# Side-chain replacements in a nanobody against a cytochrome c domain protein

The target is a cytochrome c domain-containing protein from Chitinophaga, possibly a single domain of it: MQIMKTLVSVFLMATLLWACSPGLNPENTAKVEEAFAKYEDSPGKTVFRDKCAKCHGYRLPETRLAEKWPKTIDKMAPKAKLTDDQKAAVLAFVTKYAKAS

The starting nanobody, numbered sequentially along its chain, is: EVQLVESGGGLVQPGGSLRLSCAASGYIENINFQGWYRQAPGKGREFVAAILRNDYTDYADSVKGRFTISRDNSKNTVYLQMNSLRAEDTAVYYCAAVGGGYGATLYWGQGTQVTVSS

Structure prediction before any mutation:
């Protein structure tokens, strides 16, 4: 049995499993610090960094257009237990750095 | 249902000032923030300024110190005072608002042209 065929199958299965866990891993402190260094400090940045990385990791602001963020944050806010002021701050942060249209 | 209408755009010389207004023609439940975006020719729409429900304000780096966002809730109106205008500020300026009610939505105005040219 050729090693190449076995490696390709393992790669495909591993790739499929990783598709269920997108985003920047919050436990990788160095990469998190690097990714967040480009954003100006704000209440929304702090809340996003502290509360908006579940097992899926961070979905950084640039990954979505501004129009997509309100619904995304509306769904996330109860799970992250955001107050209304925190939700507004996070919305302002992600829309400020949202994907350019 | 909700409509945002911008006004106050126009042609101005470098160093000049303009004041943009954005009036809402309807009710937006539990407004999270209101703000301004702009789109220059050949570029994407970019953030300019926002005012949050708790009156915190934020600005793009390129406009800090020159632009001021403010709000008059009695008139359902948000303003953008633009001072020390530069050619780089030439763009269509869009008012934006985010409601916090069921099915949260980003509302856009139709835009108002600001042209800074000598």
């Amino acid at each position: 049995m050729q090693i190449m065929k076995t490696l390709v199958s393992v790669f495909l299965m591993a790739t499929l499993l990783w598709a269920c866990s997108p985003g920047l891993n919050p436990e990788n402190t160095a990469k998190v610090e690097e990714a967040f260094a480009k954003y100006e400090d704000s209440p929304g940045k702090t809340v996003f960094r502290d509360k908006c990385a579940k097992c899926h990791g961070y979905r950084l602001p640039e990954t979505r257009l501004a129009e997509k963020w309100p619904k995304t944050i509306d769904k996330m806010a109860p799970k992250a237990k955001l107050t209304d002021d925190q939700k507004a701050a996070v919305l302002a942060f992600v829309t400020k750095y949202a994907k350019a249209s | 249902e909700v409509q945002l209408v911008e006004s106050g755009g126009g042609l101005v010389q470098p160093g000049g000032s303009l004041r943009l207004s954005c009036a809402a023609s309807g009710y937006i439940e539990n407004i999270n923030f209101q703000g301004w975006y702009r789109q220059a020719p050949g570029k994407g729409r970019e953030f300019v300024a926002a005012i949050l429900r708790n009156d915190y304000t934020d600005y793009a780096d390129s406009v800090k110190g020159r632009f001021t966002i403010s709000r008059d809730n009695s008139k359902n109106t948000v303003y953008l005072q633009m001072n020390s205008l530069r050619a780089e500020d030439t763009a269509v300026y869009y008012c934006a608002a985010v409601g916090g009610g069921y099915g949260a939505t980003l509302y856009w105005g139709q835009g108002t042209q600001v042209t800074v040219s000598s």

All structures and binding outcomes here are computed predictions, not laboratory measurements.

Round 1. Changing the nanobody's phenylalanine 33 to tyrosine in CDR1 and valine 98 to leucine in CDR3 is expected to enhance affinity. The binding pose shifts. The ring at 33 keeps target Leu91 and trades Thr95 for Ala88 and Ala92, while position 98 moves from target Pro70 to Ala88. Small helical alanines plausibly leave room for these larger side chains, though neither replacement can be credited alone. Both are carried forward.

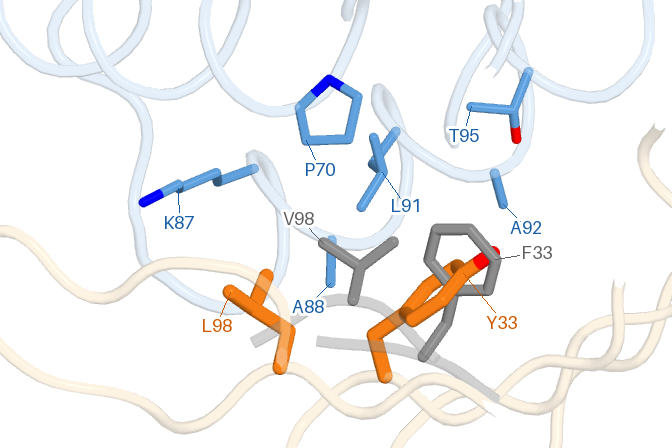
Phenylalanine 33 to tyrosine and valine 98 to leucine near target Pro70, Ala88, Leu91, Ala92 and Thr95, with old side chains gray, new ones orange and target residues blue. Throughout, dashed lines are the polar contacts of just the one model drawn; some don't hold up in repeat predictions, and the text doesn't count them.

Round 2. Aspartate 58 to isoleucine in CDR2, with glycine 101 to serine in CDR3, is expected to reduce affinity sharply against the best design so far. No reliable complex emerges. Asp58 had formed a salt bridge with target Lys96, which isoleucine cannot do, and the Gly101 backbone had hydrogen-bonded to target Asp84. Either change could be responsible, and both are dropped.

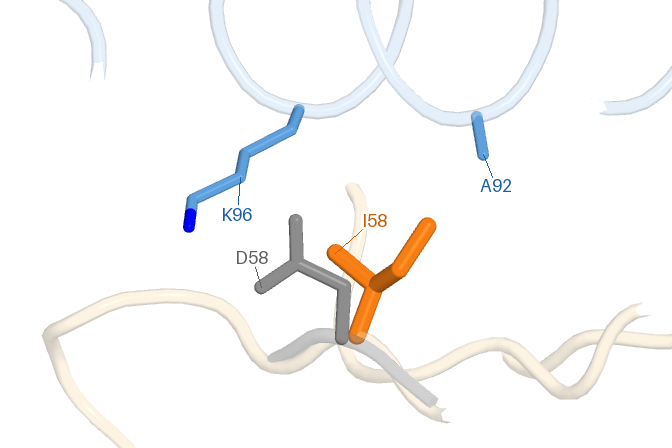
Aspartate 58 to isoleucine, overlaid on the earlier pose, with target Ala92 and Lys96.

Round 3. Two CDR3 replacements, alanine 104 to serine and leucine 106 to methionine, are expected to enhance affinity. The backbone hydrogen bond at 104 switches from target Lys87 to Asp74. Met106 keeps leucine's contact with target Pro70 and also reaches Leu91, as suits a long, flexible, nonpolar chain. The pair joins the best design so far.

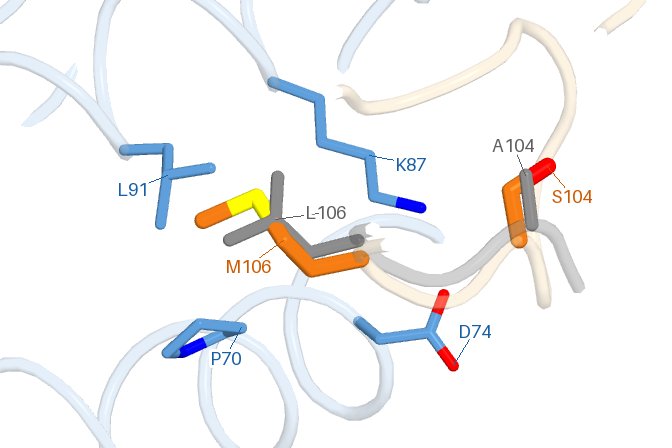
Alanine 104 to serine and leucine 106 to methionine, with target Pro70, Asp74, Lys87 and Leu91.

Round 4. With asparagine 32 to tyrosine in CDR1, affinity is expected to rise. Asn32 had touched target Asp84 and Ala88 and hydrogen-bonded to the Asp84 backbone, whereas Tyr32 lies against Asp84 and Asp85. Nearby, the nanobody's Ser104 gives up target Asp74 and hydrogen-bonds to Asp84. The broad ring may help both by covering the helix and by settling CDR3, and it is kept.

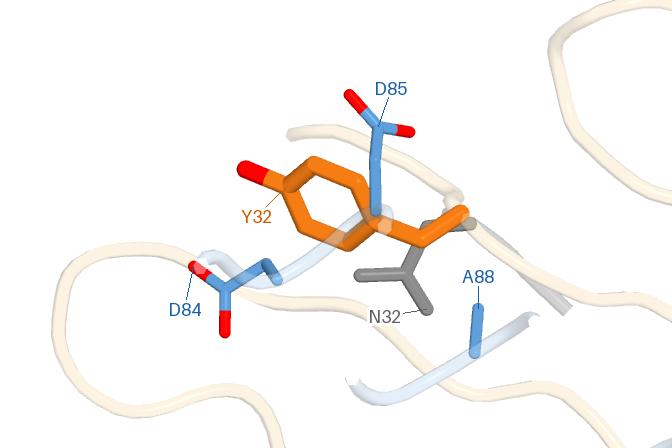
Asparagine 32 to tyrosine, with target Asp84, Asp85 and Ala88.

Round 5. Leucine 52 to tyrosine in CDR2 and leucine 98 to methionine are together expected to reduce affinity greatly. Leu52 had rested on target Ala88 and Ala89, and Leu98 on Lys87 and Ala88. The variant cannot be placed with confidence, so crowding by the new ring is only a guess. Both leucines stay.

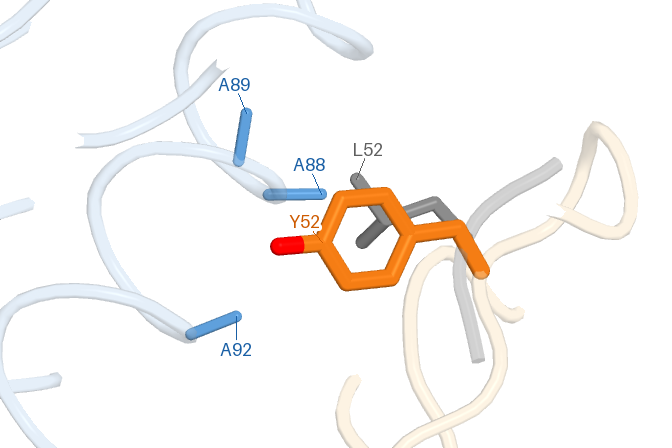
Leucine 52 to tyrosine, with target Ala88, Ala89 and Ala92.

Round 6. Reverting tyrosine 33 to phenylalanine and serine 104 to alanine is expected to reduce affinity steeply. The nanobody shifts, and its ring at 33 slides from target Ala88 toward Thr95. Ser104 had hydrogen-bonded to target Asp84 and Lys87, but Ala104 sits by Pro70 and Asp74. Each replacement removes a hydroxyl, and their effects cannot be separated. Neither is kept.

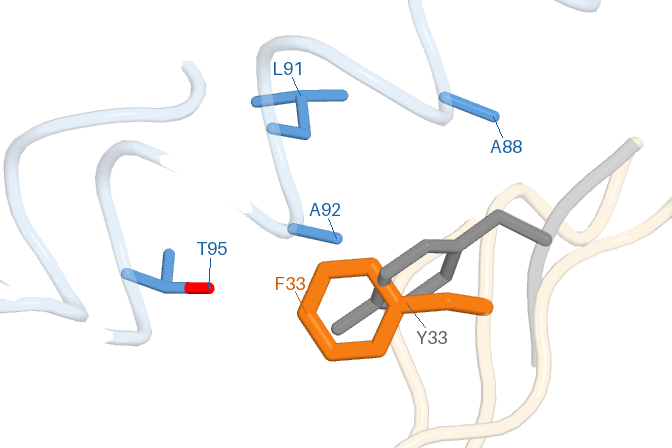
Tyrosine 33 to phenylalanine, with target Ala88, Leu91, Ala92 and Thr95.

Round 7. For tyrosine 32 to asparagine, paired with arginine 53 to asparagine in CDR2, a large drop in affinity is expected. Asn32 still touches target Asp84 and hydrogen-bonds to Asp85, but Asn53 only grazes Asp85, arginine's former salt-bridge partner. Two short, neutral amides probably cover this acidic patch less well than a ring and a positive charge. The pair is set aside.

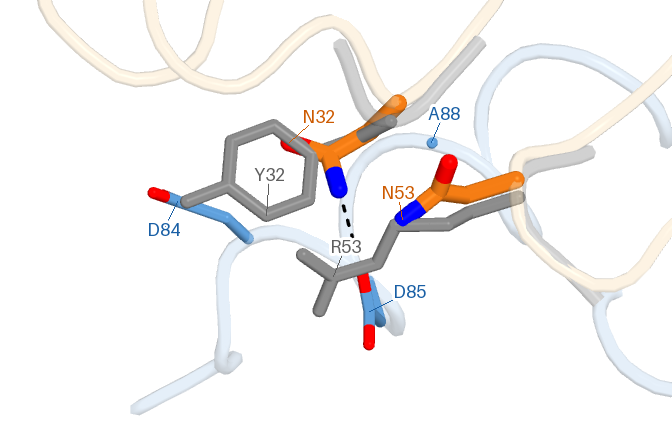
Tyrosine 32 to asparagine and arginine 53 to asparagine, with target Asp84, Asp85 and Ala88.

Round 8. In CDR2, aspartate 55 to glycine and tyrosine 56 to serine are expected to reduce affinity substantially. Position 55 has no lasting target contact before or after. Tyr56 had leaned on target Ser42 and Pro43, which serine fails to reach, and the pose shifts. The contacts point toward position 56, although glycine could also loosen the loop. Both are discarded.

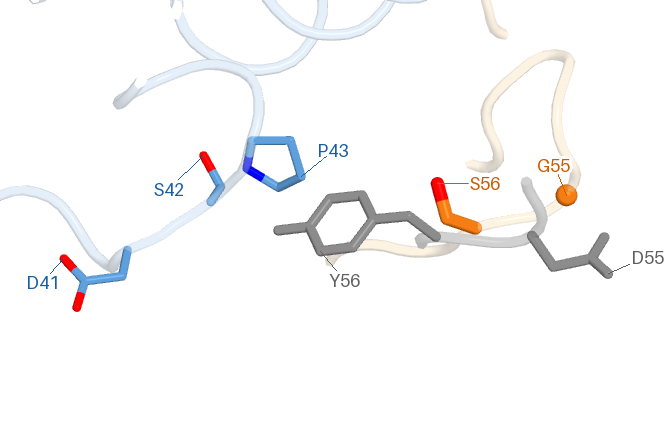
Aspartate 55 to glycine and tyrosine 56 to serine, with target Asp41, Ser42 and Pro43.

Round 9. Tyrosine 32 to lysine with leucine 98 to aspartate brings a severe expected loss of affinity. Lys32 touches target Asp84 but not Asp85. Asp98 gives up leucine's contacts with target Lys87 and Ala88 and just brushes Leu91, a poor neighbor for a charge. The nanobody's Ser104 also loses its bond to target Asp84. Neither replacement goes forward.

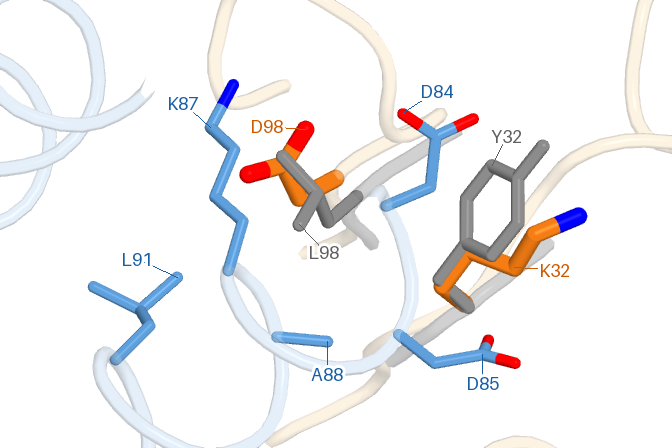
Tyrosine 32 to lysine and leucine 98 to aspartate, with target Asp84, Asp85, Lys87, Ala88 and Leu91.

Round 10. Affinity is expected to fall far with tyrosine 56 to asparagine and tyrosine 59 to phenylalanine, both in CDR2. Asn56 loses target Ser42 and keeps only a faint contact with Pro43, and the pose shifts. Position 59 goes from skimming target Lys96 to a backbone hydrogen bond with it, which apparently cannot compensate. Both tyrosines remain.

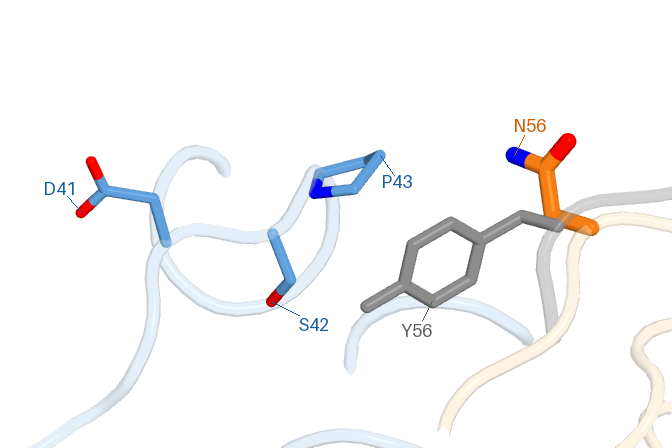
Tyrosine 56 to asparagine, with target Asp41, Ser42 and Pro43.

Round 11. Glycine 101 to histidine is expected to reduce affinity. Glycine had lightly touched target Asp84, while histidine finds no consistent partner. The nanobody's Ser104 loses its hydrogen bond to target Asp84, and its Leu98 leaves target Ala88. This suggests that CDR3 needs glycine's small size or backbone freedom here, and glycine is retained.

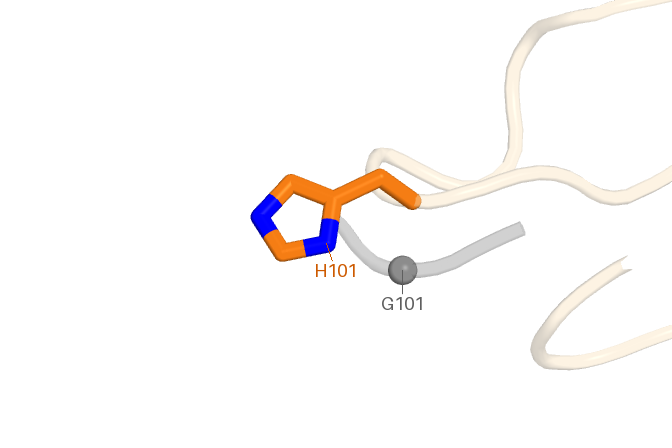
Glycine 101 to histidine, with no target residue near enough to draw.

Round 12. Alanine 50 to leucine and arginine 53 to tyrosine, both in CDR2, are expected to lower affinity. Leu50 makes fuller contact with target Ala92, and Tyr53 touches target Ala88, but the salt bridge to Asp85 becomes a hydrogen bond. As the pose shifts, the nanobody's Tyr33 leaves target Ala88 and Ala92. The new contacts seem not to repay these losses, and the pair is dropped.

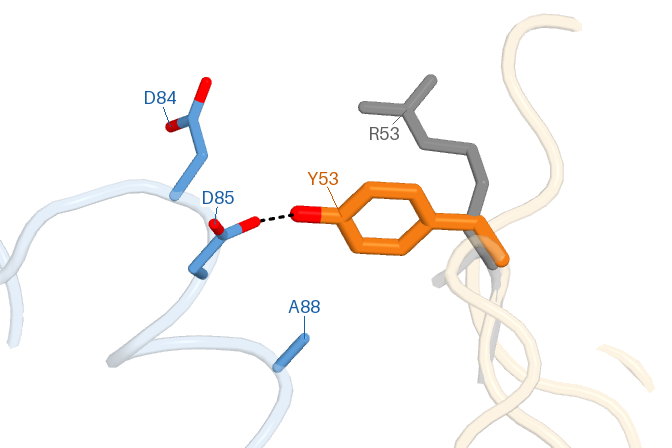
Arginine 53 to tyrosine, with the old nanobody overlaid on the new pose, beside target Asp84, Asp85 and Ala88.

Round 13. On its own, serine 104 to glycine is expected to reduce affinity greatly. The hydrogen bonds to target Asp84 and Lys87 disappear, leaving a backbone bond to Asp74, as alanine had in round 6. A hydroxyl can both donate and accept hydrogen bonds, which likely suits it to this acid and base. Serine stays.

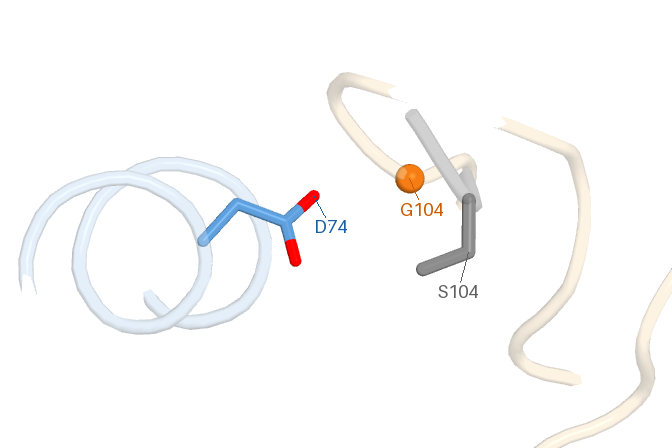
Serine 104 to glycine, with the old nanobody overlaid on the new pose, beside target Asp74.

Round 14. Leucine 52 to valine plus tyrosine 56 to arginine is expected to weaken affinity drastically. Leu52 had covered target Ala88 and Ala89, and Tyr56 target Ser42 and Pro43. Valine is shorter and arginine has no ring, but without a dependable structure there are no new contacts to explain the result. Both are abandoned.

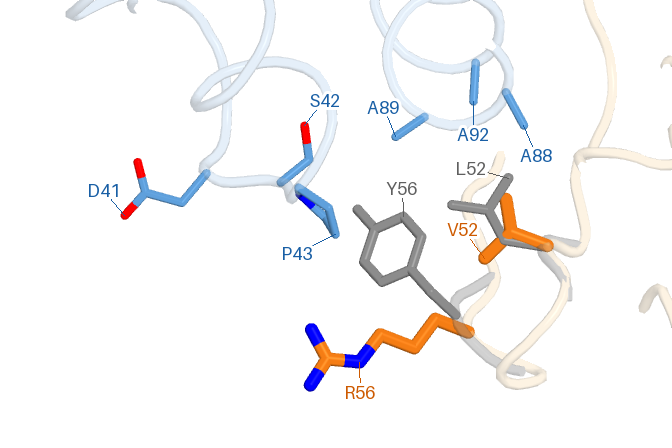
Leucine 52 to valine and tyrosine 56 to arginine, overlaid on the earlier pose, with target Asp41, Ser42, Pro43, Ala88, Ala89 and Ala92.

Round 15. Tyrosine 56 to serine, now alone, is expected to reduce affinity heavily. Contact with target Ser42 and Pro43 vanishes, and in the shifted pose the nanobody's Tyr32 moves from target Asp84 and Asp85 to Lys87 and Ala88. This replacement is therefore enough to account for round 8, and it is not kept.

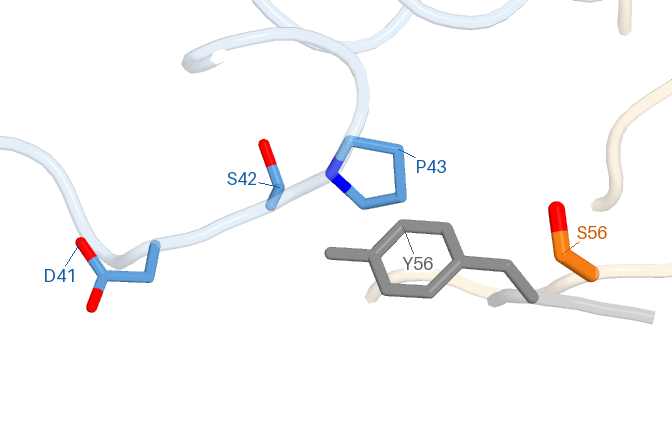
Tyrosine 56 to serine, with target Asp41, Ser42 and Pro43.

Round 16. Lower affinity is expected from tyrosine 33 to histidine with aspartate 58 to glutamine. In a shifted pose, His33 keeps target Leu91 and hydrogen-bonds to Thr95, but leaves Ala88 and Ala92. Gln58 still touches target Lys96 without a salt bridge. Removing the negative charge near target Glu40 seems not to offset these losses, so neither replacement is adopted.

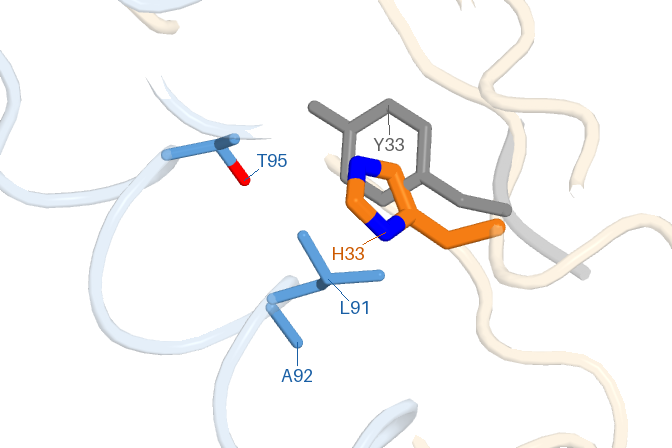
Tyrosine 33 to histidine, with the old nanobody overlaid on the new pose, beside target Leu91, Ala92 and Thr95.

Round 17. Tyrosine 56 to leucine is expected to cut affinity sharply. Leucine loses target Ser42 and hardly reaches Pro43, and the pose shifts as it does with serine and asparagine. Nonpolar character alone thus seems insufficient. Aromatic rings stack well against proline, which may be what this site needs, and Tyr56 remains.

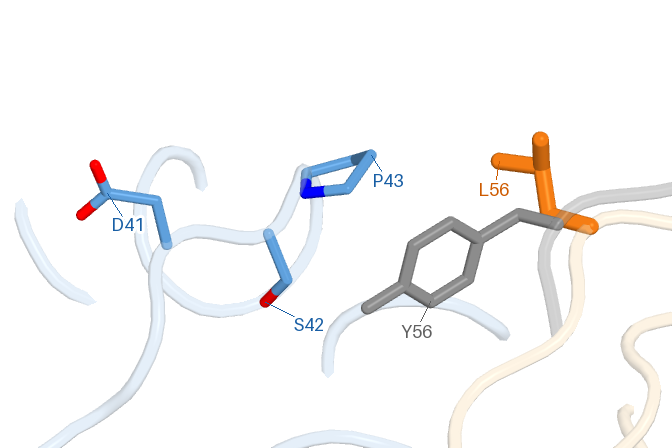
Tyrosine 56 to leucine, with target Asp41, Ser42 and Pro43.

Round 18. Taken singly, tyrosine 32 to lysine is expected to reduce affinity by a wide margin. Lysine touches target Asp84 without forming a salt bridge and loses Asp85, while the nanobody's Ser104 again lets go of target Asp84. The ring's shape appears to matter more here than an opposite charge. Tyrosine is retained.

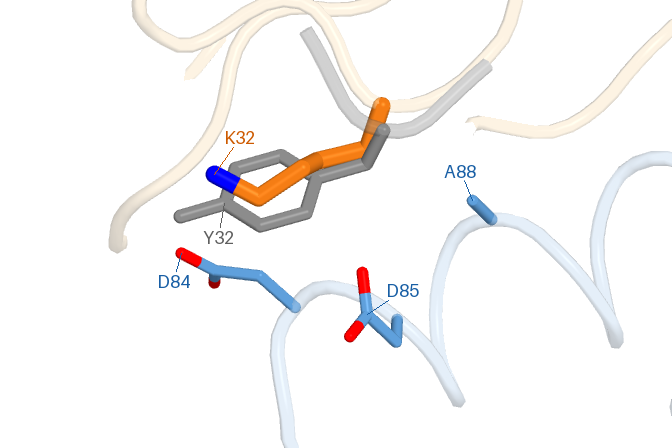
Tyrosine 32 to lysine, with target Asp84, Asp85 and Ala88.

Round 19. Serine 104 to arginine is expected to reduce affinity. Arginine makes only glancing contact with target Asp74 and Lys87, in place of serine's hydrogen bonds to Asp84 and Lys87. The nanobody's Leu98 also loses target Lys87 and Ala88. The long chain probably fits poorly where a short hydroxyl sat, and it is dropped.

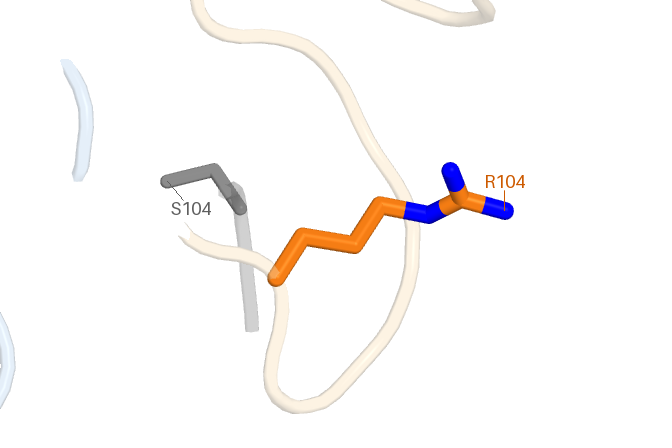
Serine 104 to arginine, with the old nanobody overlaid on the new pose and no target residue near enough to draw.

The best design overall comes from round 4 and carries Tyr32, Tyr33, Leu98, Ser104 and Met106. Its interface is modelled with confidence, and its expected affinity is far above that of the start. Its sequence is: EVQLVESGGGLVQPGGSLRLSCAASGYIENIYYQGWYRQAPGKGREFVAAILRNDYTDYADSVKGRFTISRDNSKNTVYLQMNSLRAEDTAVYYCAALGGGYGSTMYWGQGTQVTVSS

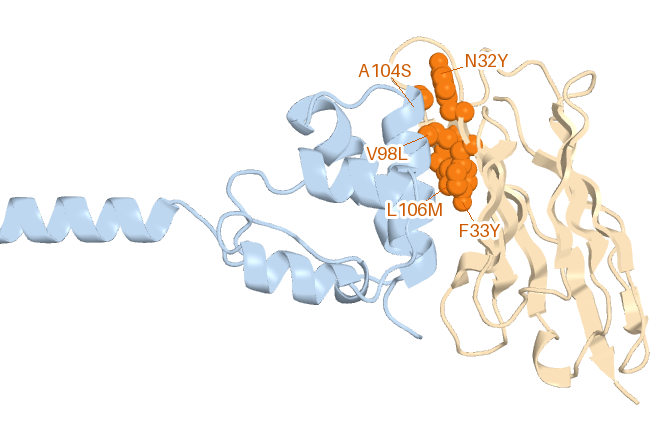
The final complex, with the target pale blue, the nanobody pale orange and side chains that differ from the start as orange spheres.

The predictions favor a binder that covers the target's helical surface from Asp84 to Lys96 and also reaches Pro43. The clearest evidence, from single replacements, favors tyrosine at nanobody position 32 against target Asp84 and Asp85, tyrosine at 56 against target Ser42 and Pro43, serine at 104 bonding to target Asp84 and Lys87, and glycine at 101.

Paired replacements suggest, less firmly, that the target's nonpolar patch of Pro70, Ala88, Ala89, Leu91 and Ala92 suits the nanobody's Tyr33, Leu52, Leu98 and Met106. They also favor keeping its Arg53 and Asp58, which form salt bridges with target Asp85 and Lys96. The predictions disfavor giving up the rings at 32 and 56, removing the hydroxyl at 104, adding bulk at 101, and trading a well-fitted side chain for a charged one merely because an opposite charge lies nearby.